# Redesigning a two-helix binder against IP20310p

The target is IP20310p, a protein from the melanogaster group of fruit flies; the sequence shown may be one domain of it. The binder is a minibinder of 82 residues.

Target sequence: MERKLFRVWATPRSVLLVTYRLESEGATWSQGYNACQKITINERLSLLTDATEAQEEIREAALGISSFIDQCLVLTEAVDFFNCFAKMAKLQLANVYSISFNATEQALILNKKLSRIELEHYRCTNQTEQNYVKGTNTIFRSLDQCLQQNDTH

Starting binder: MSREERLRALLLALAFLLLFREILREQRRASSEAIKEQTGASEGVRAAKEAGVEAFFDEVDEILSEGISRLERKIKRVRRRR

In silico complex, binder last:
């Protein structure tokens, strides 16, 4: 009789402790998930910077072409212009070929970095989920052990 | 590499070449205007300069347009693979 009263009286306290611990695990899960998001956002911002640098390389190549034309245009004789221009134009056409050929390689490098960022995010969030499952299982096992101890006479 | 990852890379490469071609087309216009403003040069010298610059930019545009067409064909092929 009296042991049943202690068991009933102790059960609400055990439920309150489990509820508190489960809420704490939820907060830890939320903090872990937010940490994953923060890392991914920072890595994506770094990738945007890399893409911007690729665009600037293209613009610098175009400015180099404009610069050589301006250098030859200041010459006053047609023969001098053609000699300057033919020489410099060959170099710049080779550069244009190189840029056209390498555009896929630059894009591939950026795409590989993006794929790595996505995989790292998946692994981070997966680990956070696994920690939550482990934490909640530990809490319920502890409750079961506590209730079993109170049941044994 | 997945089909979606391959398509994304090709579209980015296409964007790079389209940007380059558009910048160079603007520079073509600027060079043509600069030659017209060289009023101290003879008409024959200005015509020679225009011919050289125009031939150069025609070849540049051809190179880039061919690269763009190759990428567009690759993109079309990737979208059709199932």
């Amino acid at each position: 009789m009296e042991r049943k009263l202690f068991r009933v009286w102790a059960t609400p306290r055990s439920v309150l402790l489990v509820t508190y611990r489960l809420e704490s695990e939820g907060a830890t899960w939320s903090q872990g998930y937010n940490a994953c998001q923060k890392i991914t956002i920072n890595e994506r911002l770094s990738l945007l910077t890399d893409a911007t640098e690729a665009q600037e390389e293209i613009r610098e190549a175009a400015l180099g072409i404009s610069s050589f034309i301006d250098q030859c245009l200041v010459l006053t004789e047609a023969v001098d212009f053609f000699n300057c221009f033919a020489k410099m134009a060959k170099l710049q056409l080779a550069n244009v070929y190189s840029i056209s050929f390498n555009a896929t390689e630059q894009a591939l490098i950026l795409n590989k970095k993006l794929s790595r960022i996505e995989l790292e995010h998946y692994r981070c969030t997966n680990q956070t989920e696994q920690n939550y499952v482990k934490g909640t299982n530990t809490i319920f096992r502890s409750l079961d052990q506590c209730l079993q101890q109170n049941d044994t006479h | 590499m997945s089909r979606e990852e391959r398509l994304r890379a090709l579209l980015l490469a296409l964007a790079f070449l389209l940007l380059f071609r558009e910048i160079l087309r603007e520079q073509r216009r600027a060079s043509s205007e600069a030659i017209k403003e060289q009023t101290g040069a003879s008409e024959g010298v200005r015509a020679a300069k225009e011919a050289g610059v125009e031939a150069f930019f025609d070849e540049v545009d051809e190179i880039l347009s061919e690269g763009i067409s190759r990428l567009e064909r690759k993109i079309k092929r990737v979208r059709r693979r199932r």

Every structure and every binding outcome below was computed; none was measured in a laboratory.

## The site

The target offers a largely greasy surface built from several helices. Its core includes Ile58, Ala62, Ile65, Phe68, Ile69, Phe85, Val96, Ile99, Ala103, Ala107 and Leu110. At one end sits a polar patch of Asn111, Ser115 and Glu118; at another, Leu73 and the short loop with Leu75 lie near Phe81 and Phe82.

In the starting model, binder helix 1 placed Leu12, Phe16, Phe20, Ile23 and Leu24 along the greasy surface, with Glu5 and Arg8 at the polar patch. Binder helix 2 added Phe56, Val60 and Ile63 in the middle and Lys49 near Leu73. This starting design was the first template. In each trial, mutations were made on the template, and a mutant replaced it only if it was predicted to bind better.

## E5Q, F56H and L64Y

The mutant with E5Q, F56H and L64Y scored far below the template. In the template, binder Phe56 touched target Phe68, Ile69, Phe85, Ala89, Gln92 and Leu93, while Leu64 met Val96. Glu5 hydrogen-bonded to Asn111 through its backbone and also to Ser115, though it sat near the like-charged Glu118. The mutant gave no trustworthy arrangement, so its new contacts cannot be read. Putting a smaller, more polar histidine among greasy residues may have contributed.

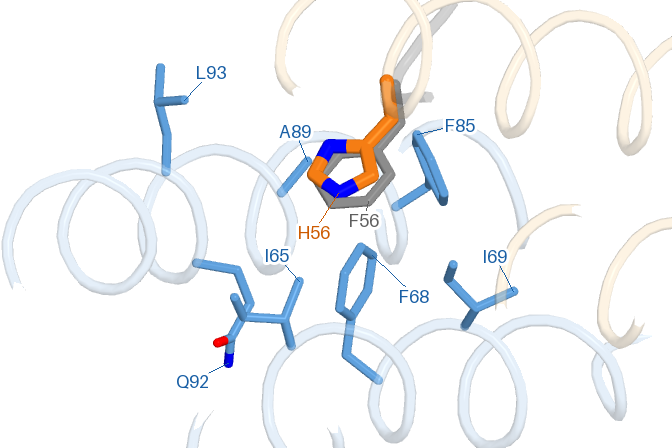
F56H on the binder, with the old side chain in gray, the new one in orange and target residues Ile65, Phe68, Ile69, Phe85, Ala89, Gln92 and Leu93 in blue. These views use one predicted model apiece and draw its polar contacts as dashes; the discussion ignores those that don't recur across predictions.

## K49E and F57R

With K49E and F57R, the mutant was predicted to impair binding. Lys49 had hydrogen-bonded to the target's backbone at Leu73 and Leu75 and rested against Leu73 and Phe81; Phe57 had touched Ile69. No reliable pose emerged for the replacements. Both mutations changed side-chain charge, and F57R put a charge where a greasy ring had met a greasy residue, a plausible source of the loss.

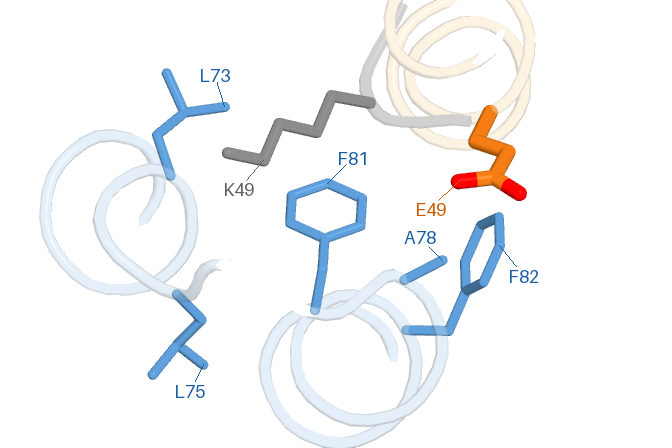
K49E, laid onto the earlier design's pose, with target residues Leu73, Leu75, Ala78, Phe81 and Phe82.

## I35W and F57I

Combining I35W with F57I lowered predicted affinity by a large margin. Ile35 had touched target Leu73, and Phe57 had touched Ile69. Both replacements were still greasy, so polarity cannot be the explanation; the changes in size and shape may matter instead. The model did not place the mutant with confidence, which leaves the two effects unseparated.

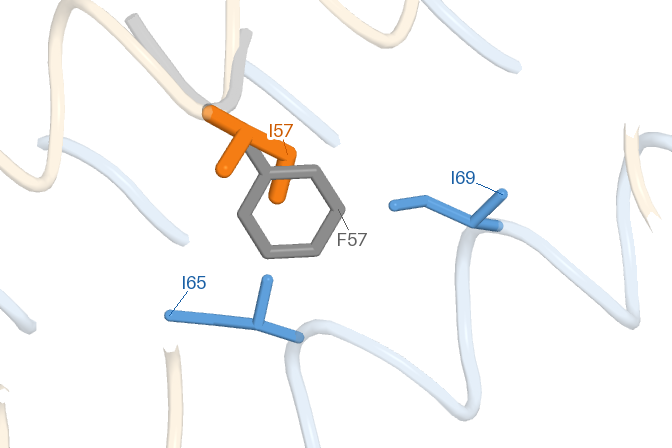
F57I on the binder, near target residues Ile65 and Ile69.

## L12W, L24W and I35Y

The mutant carrying L12W, L24W and I35Y came out far behind the template in the prediction. Leu12 had lain against Ala107 and Leu110, Leu24 against Ala62 and Ile65, and Ile35 against Leu73. Three larger aromatic side chains entered at once, and crowding is a reasonable suspicion, but without a dependable pose it remains only that.

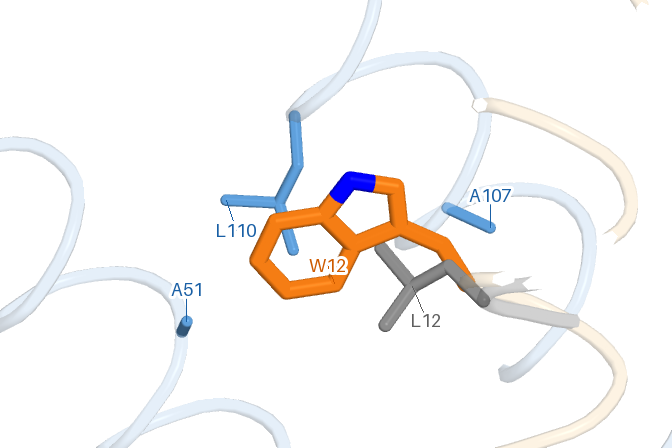
L12W on the binder, with target residues Ala51, Ala107 and Leu110.

## F16V, I35Q and K49M

F16V, I35Q and K49M together were predicted to impair binding severely. Phe16 was a broad contact, reaching Ala54, Ile58, Ala103, Gln106, Ala107 and Leu110. Valine is much smaller and probably could not cover that area. The other two mutations replaced a greasy residue with a polar one at Leu73 and removed the lysine's charge, so the blame cannot be divided. The mutant's own interface was not predicted confidently.

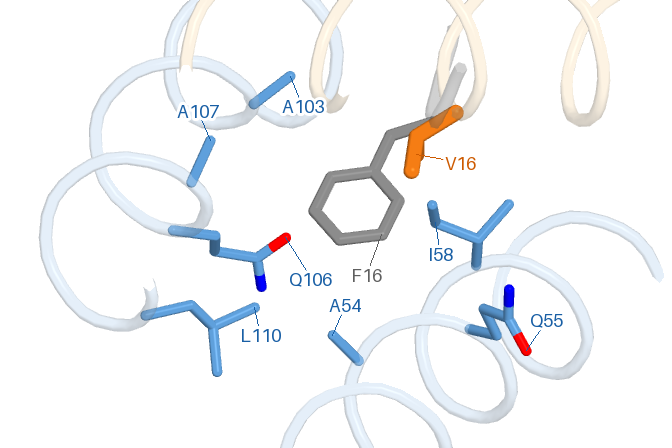
F16V, laid onto the earlier design's pose, with target residues Ala54, Gln55, Ile58, Ala103, Gln106, Ala107 and Leu110.

## R29P, Q38L and K49R

The mutant with R29P, Q38L and K49R scored far above the template and became the new one, carrying all three mutations forward. Residue 29 had no steady target contact before or after. At position 38, glutamine's hydrogen bond to the backbone of Leu73 gave way to greasy contact between leucine and the same residue. Arg49 lost lysine's hydrogen bonds to the loop but lay against both Phe81 and Phe82. Arginine keeps the positive charge and is larger, which may suit this aromatic pair.

Elsewhere, Phe16 gained Gln55, and Gln27 gained a hydrogen bond to the backbone of Leu63, while a few other contacts disappeared. Which mutation mattered most is unknown.

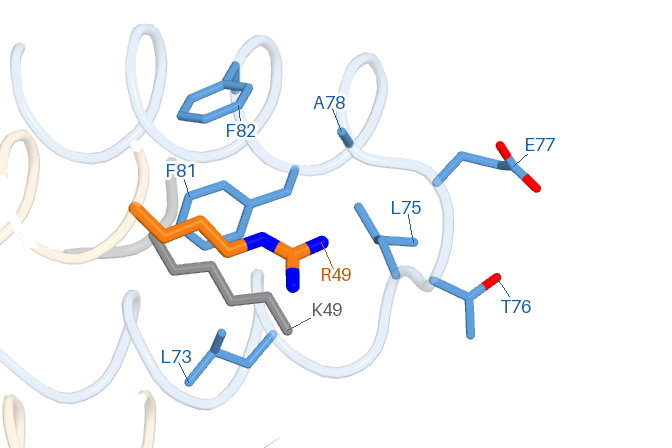
K49R on the binder, with target residues Leu73, Leu75, Thr76, Glu77, Ala78, Phe81 and Phe82.

## E5Y, F20Q and Q27N

Measured against the new template, the mutant with E5Y, F20Q and Q27N scored far lower. Phe20 had been surrounded by Ala62, Ile65, Val96 and Ile99; Glu5 had bonded to Asn111 and Ser115; Gln27 had bonded to Ser66 and to the backbone of Ala62 and Leu63. The mutant's placement was too uncertain to show what replaced these. Polar glutamine is a poor match for Phe20's greasy surroundings, and that may account for part of the drop.

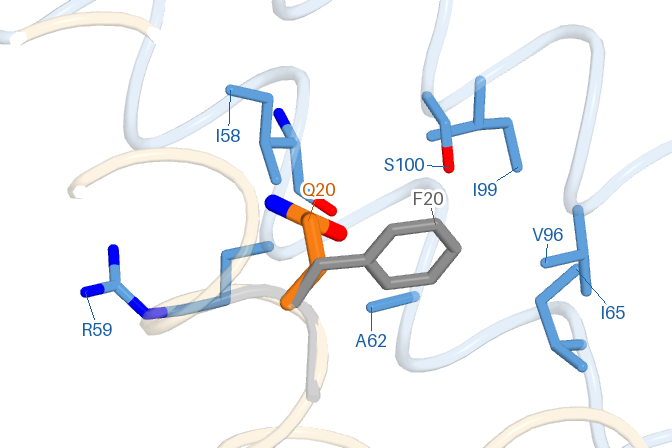
F20Q, laid onto the earlier design's pose, with target residues Ile58, Arg59, Ala62, Ile65, Val96, Ile99 and Ser100.

## L17I and I63A

Predicted affinity decreased greatly with L17I and I63A. Here the binder settled in a different pose. Residue 17 moved from Ser100 to Ser66, and residue 63 from Val96 and Tyr97 to Ala62 and Leu63. Alanine offers less greasy surface than isoleucine, which may have loosened the original arrangement, but L17I came with it and the contacts do not separate the two.

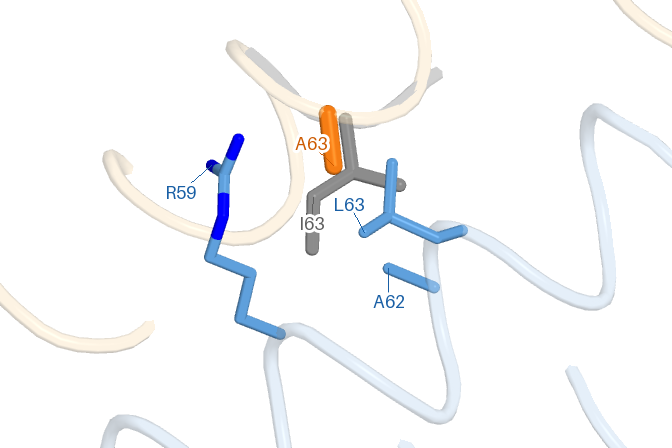
I63A, with the old binder laid onto the new pose, and target residues Arg59, Ala62 and Leu63.

## R8K, L17M and A48M

The mutant with R8K, L17M and A48M fell far behind the template. Arg8 had hydrogen-bonded to Asn111 and Ser115, touched Leu114 and formed a salt bridge with Glu118. In the shifted pose, Lys8 kept no steady target contact, Met17 moved from Ser100 to Ser66 and Phe68, and Met48 left Phe82 for a glancing touch on Leu114. Lysine has the same charge as arginine, so charge alone did not preserve the pose; the larger methionine at 48 may have helped displace it.

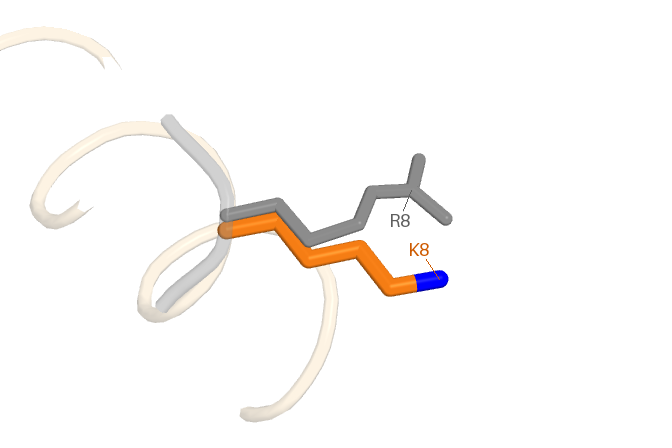
R8K, with the old binder laid onto the new pose; no target residue lies close enough to be drawn.

## R8Y, L12K and I23K

R8Y, L12K and I23K made a mutant predicted to bind far more weakly. Arg8's polar contacts were at stake again, along with Leu12's contact with Ala107 and Leu110 and Ile23's with Arg59, Ala62 and Leu63. No firm pose was found. Two charged lysines in place of greasy residues probably disfavored burial, and Lys23 would also have been near the like-charged Arg59.

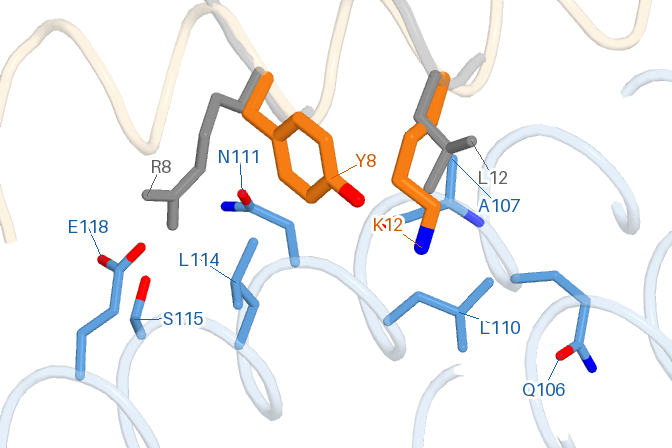
R8Y and L12K, laid onto the earlier design's pose, with target residues Gln106, Ala107, Leu110, Asn111, Leu114, Ser115 and Glu118.

## A9L, L38W and R49T

The mutant with A9L, L38W and R49T was predicted to impair binding strongly. The binder adopted another pose: Leu9 met Phe81 instead of Asn111, Trp38 left Leu73 for Leu108, Asn111 and Lys112, and Thr49 exchanged Phe81 and Phe82 for Ala107, Leu108 and Asn111, with a hydrogen bond to the last. New contacts did not rescue the prediction. Threonine lacks arginine's reach and charge, a possible factor among three.

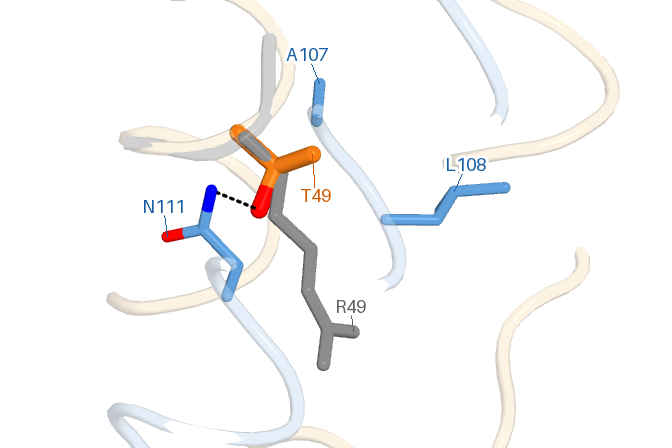
R49T, with the old binder laid onto the new pose, and target residues Ala107, Leu108 and Asn111.

## L24A and A48V

L24A and A48V left the mutant well behind the template in the prediction. Leu24 had rested on Ala62 and Ile65; Ala24 only grazed Ile65. Val48 still touched Phe82, as Ala48 had, but Phe57 lost Ile69. The smaller side chain at 24 likely left greasy surface uncovered, although A48V may also have contributed.

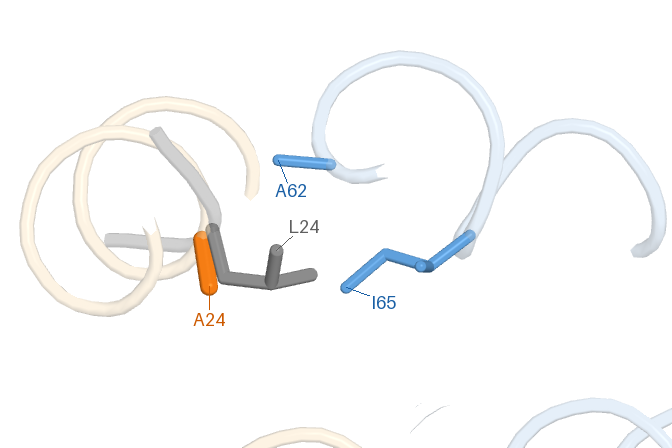
L24A on the binder, with target residues Ala62 and Ile65.

## F20Y and L24W

With F20Y and L24W, the mutant scored far below the template. Phe20's partners were Ala62, Ile65, Val96 and Ile99, and Leu24 shared the first two. Tyrosine keeps the aromatic ring but adds a polar hydroxyl, which may be unwelcome in such greasy company. Tryptophan at 24 added bulk. The prediction yielded no pose firm enough to tell them apart.

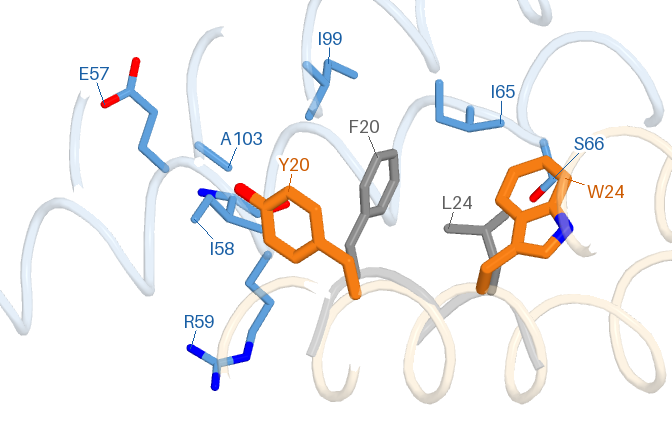
F20Y and L24W, laid onto the earlier design's pose, with target residues Glu57, Ile58, Arg59, Ile65, Ser66, Ile99 and Ala103.

## F20V and E50R

The pair F20V and E50R caused a large predicted loss of affinity. Glu50 had no steady target contact, so the contacts point more toward position 20, where valine is greasy but much smaller than phenylalanine. That is suggestive rather than proven: E50R reversed a charge, and the mutant had no convincing pose.

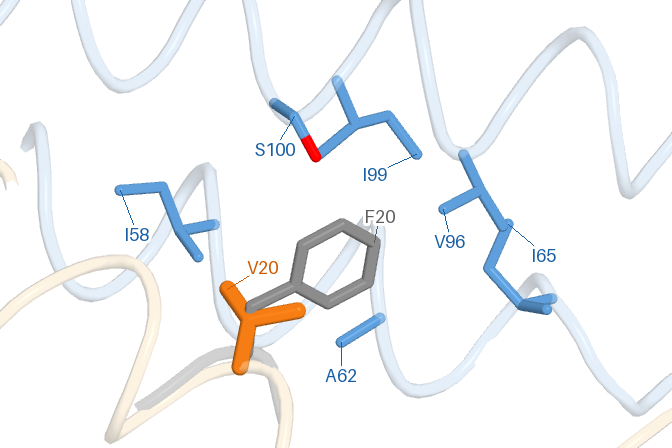
F20V, laid onto the earlier design's pose, with target residues Ile58, Ala62, Ile65, Val96, Ile99 and Ser100.

## E5G, F20W and R49Q

E5G, F20W and R49Q gave a mutant far behind the template in predicted binding. Glycine has no side chain to replace Glu5's bond to Ser115, tryptophan is bulkier than Phe20, and glutamine lacks the charge Arg49 carried beside Phe81 and Phe82. Any of these could have hurt; the uncertain pose does not show which did.

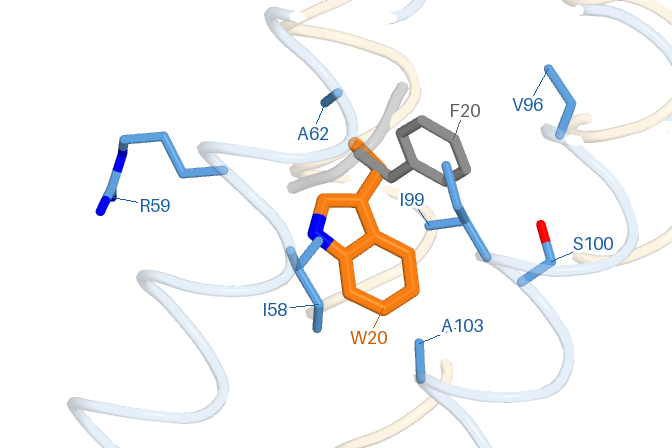
F20W, laid onto the earlier design's pose, with target residues Ile58, Arg59, Ala62, Val96, Ile99, Ser100 and Ala103.

## L12I and L38Q

The mutant with L12I and L38Q came out ahead in the prediction, by a plain margin, and became the template. Both mutations were carried forward, returning position 38 to its starting glutamine. Ile12 kept Ala107 but lost Leu110, and Gln38 still touched Leu73. Arg8 gained a hydrogen bond to the backbone of Asn111. Isoleucine preserved the greasy character at 12, but the contacts do not clearly explain the gain.

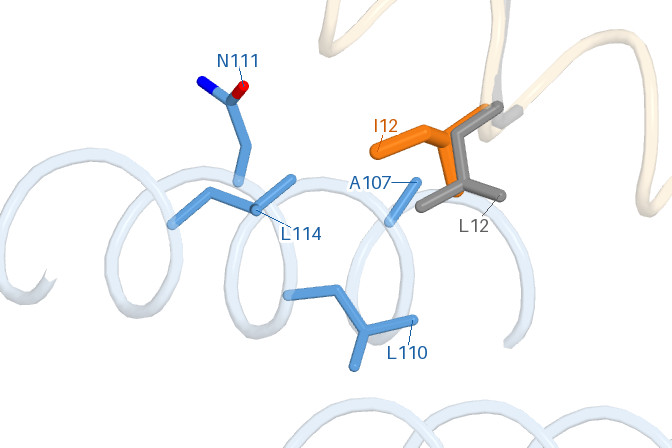
L12I on the binder, with target residues Ala107, Leu110, Asn111 and Leu114.

## R8Y, R49E and F57L

R8Y, R49E and F57L were predicted to impair binding. Tyr8 had no steady target contact in place of Arg8's bonds to Asn111 and Ser115 and its salt bridge with Glu118. In a changed pose, Glu49 left Leu73, Phe81 and Phe82 for Leu108 and Asn111, and Leu57 left Ser66 and Ile69 for Ser100 and Ala103. Losing the positive charge opposite Glu118 is one likely cost, though not an isolated one.

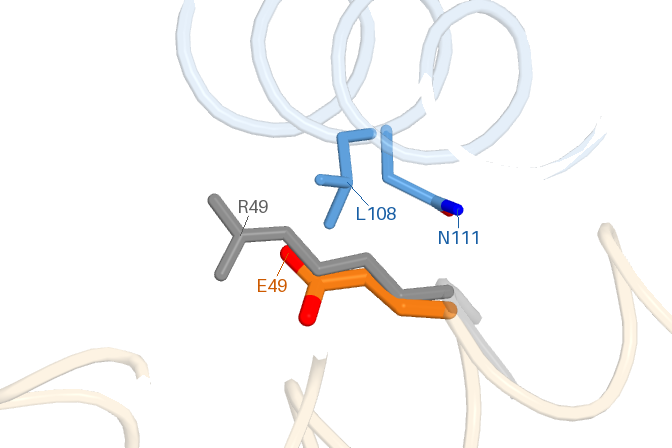
R49E, with the old binder laid onto the new pose, and target residues Leu108 and Asn111.

## The final design

The L12I and L38Q mutant remained the best. It differs from the starting design by L12I, R29P and K49R, and was predicted to bind far better, with a confidently modelled interface.

Final binder: MSREERLRALLIALAFLLLFREILREQRPASSEAIKEQTGASEGVRAAREAGVEAFFDEVDEILSEGISRLERKIKRVRRRR

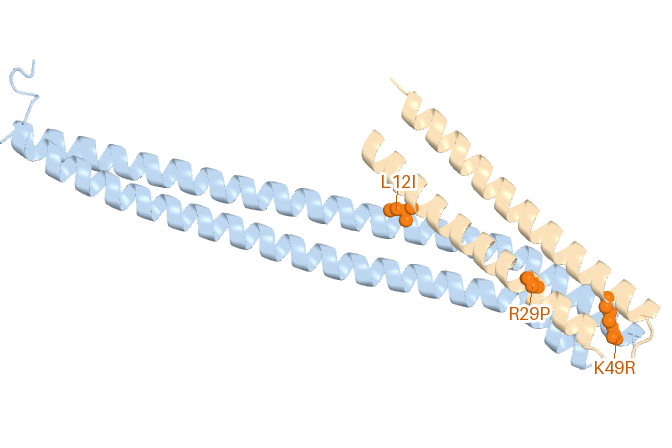
The whole final complex, with the target in pale blue, the binder in pale orange and the side chains that differ from the start as orange spheres.

## What this target wants from a binder

The predictions favor a greasy ridge on helix 1. Position 20 is the most thoroughly tested: glutamine, tyrosine, valine and tryptophan all fell far behind phenylalanine, though always alongside other mutations. Phe16 likewise covers a wide area. Position 12 favors a medium-sized greasy residue, with isoleucine in the best design and tryptophan and lysine in poor ones. At 24, leucine outlasted both smaller alanine and larger tryptophan.

On helix 2, the predictions favor keeping Phe56, Phe57 and Ile63 against the greasy surface. At 57, arginine, isoleucine and leucine all appeared in losing mutants.

At the polar end, arginine at 8 is favored for Asn111, Ser115 and Glu118; lysine and tyrosine fared worse in combination. Glu5 also survived every challenge. Near Phe81 and Phe82, arginine at 49 belongs to the best design, while glutamate, methionine, threonine and glutamine appeared only in losing mutants. Position 38 is less decided, since leucine and glutamine each arrived with a gain.

What to avoid, on these predictions, is charge within the greasy core, undersized side chains at 16, 20 and 24, and tryptophan at 12, 20 or 24. Because no mutation was tested alone, these are preferences to test one at a time, not settled rules.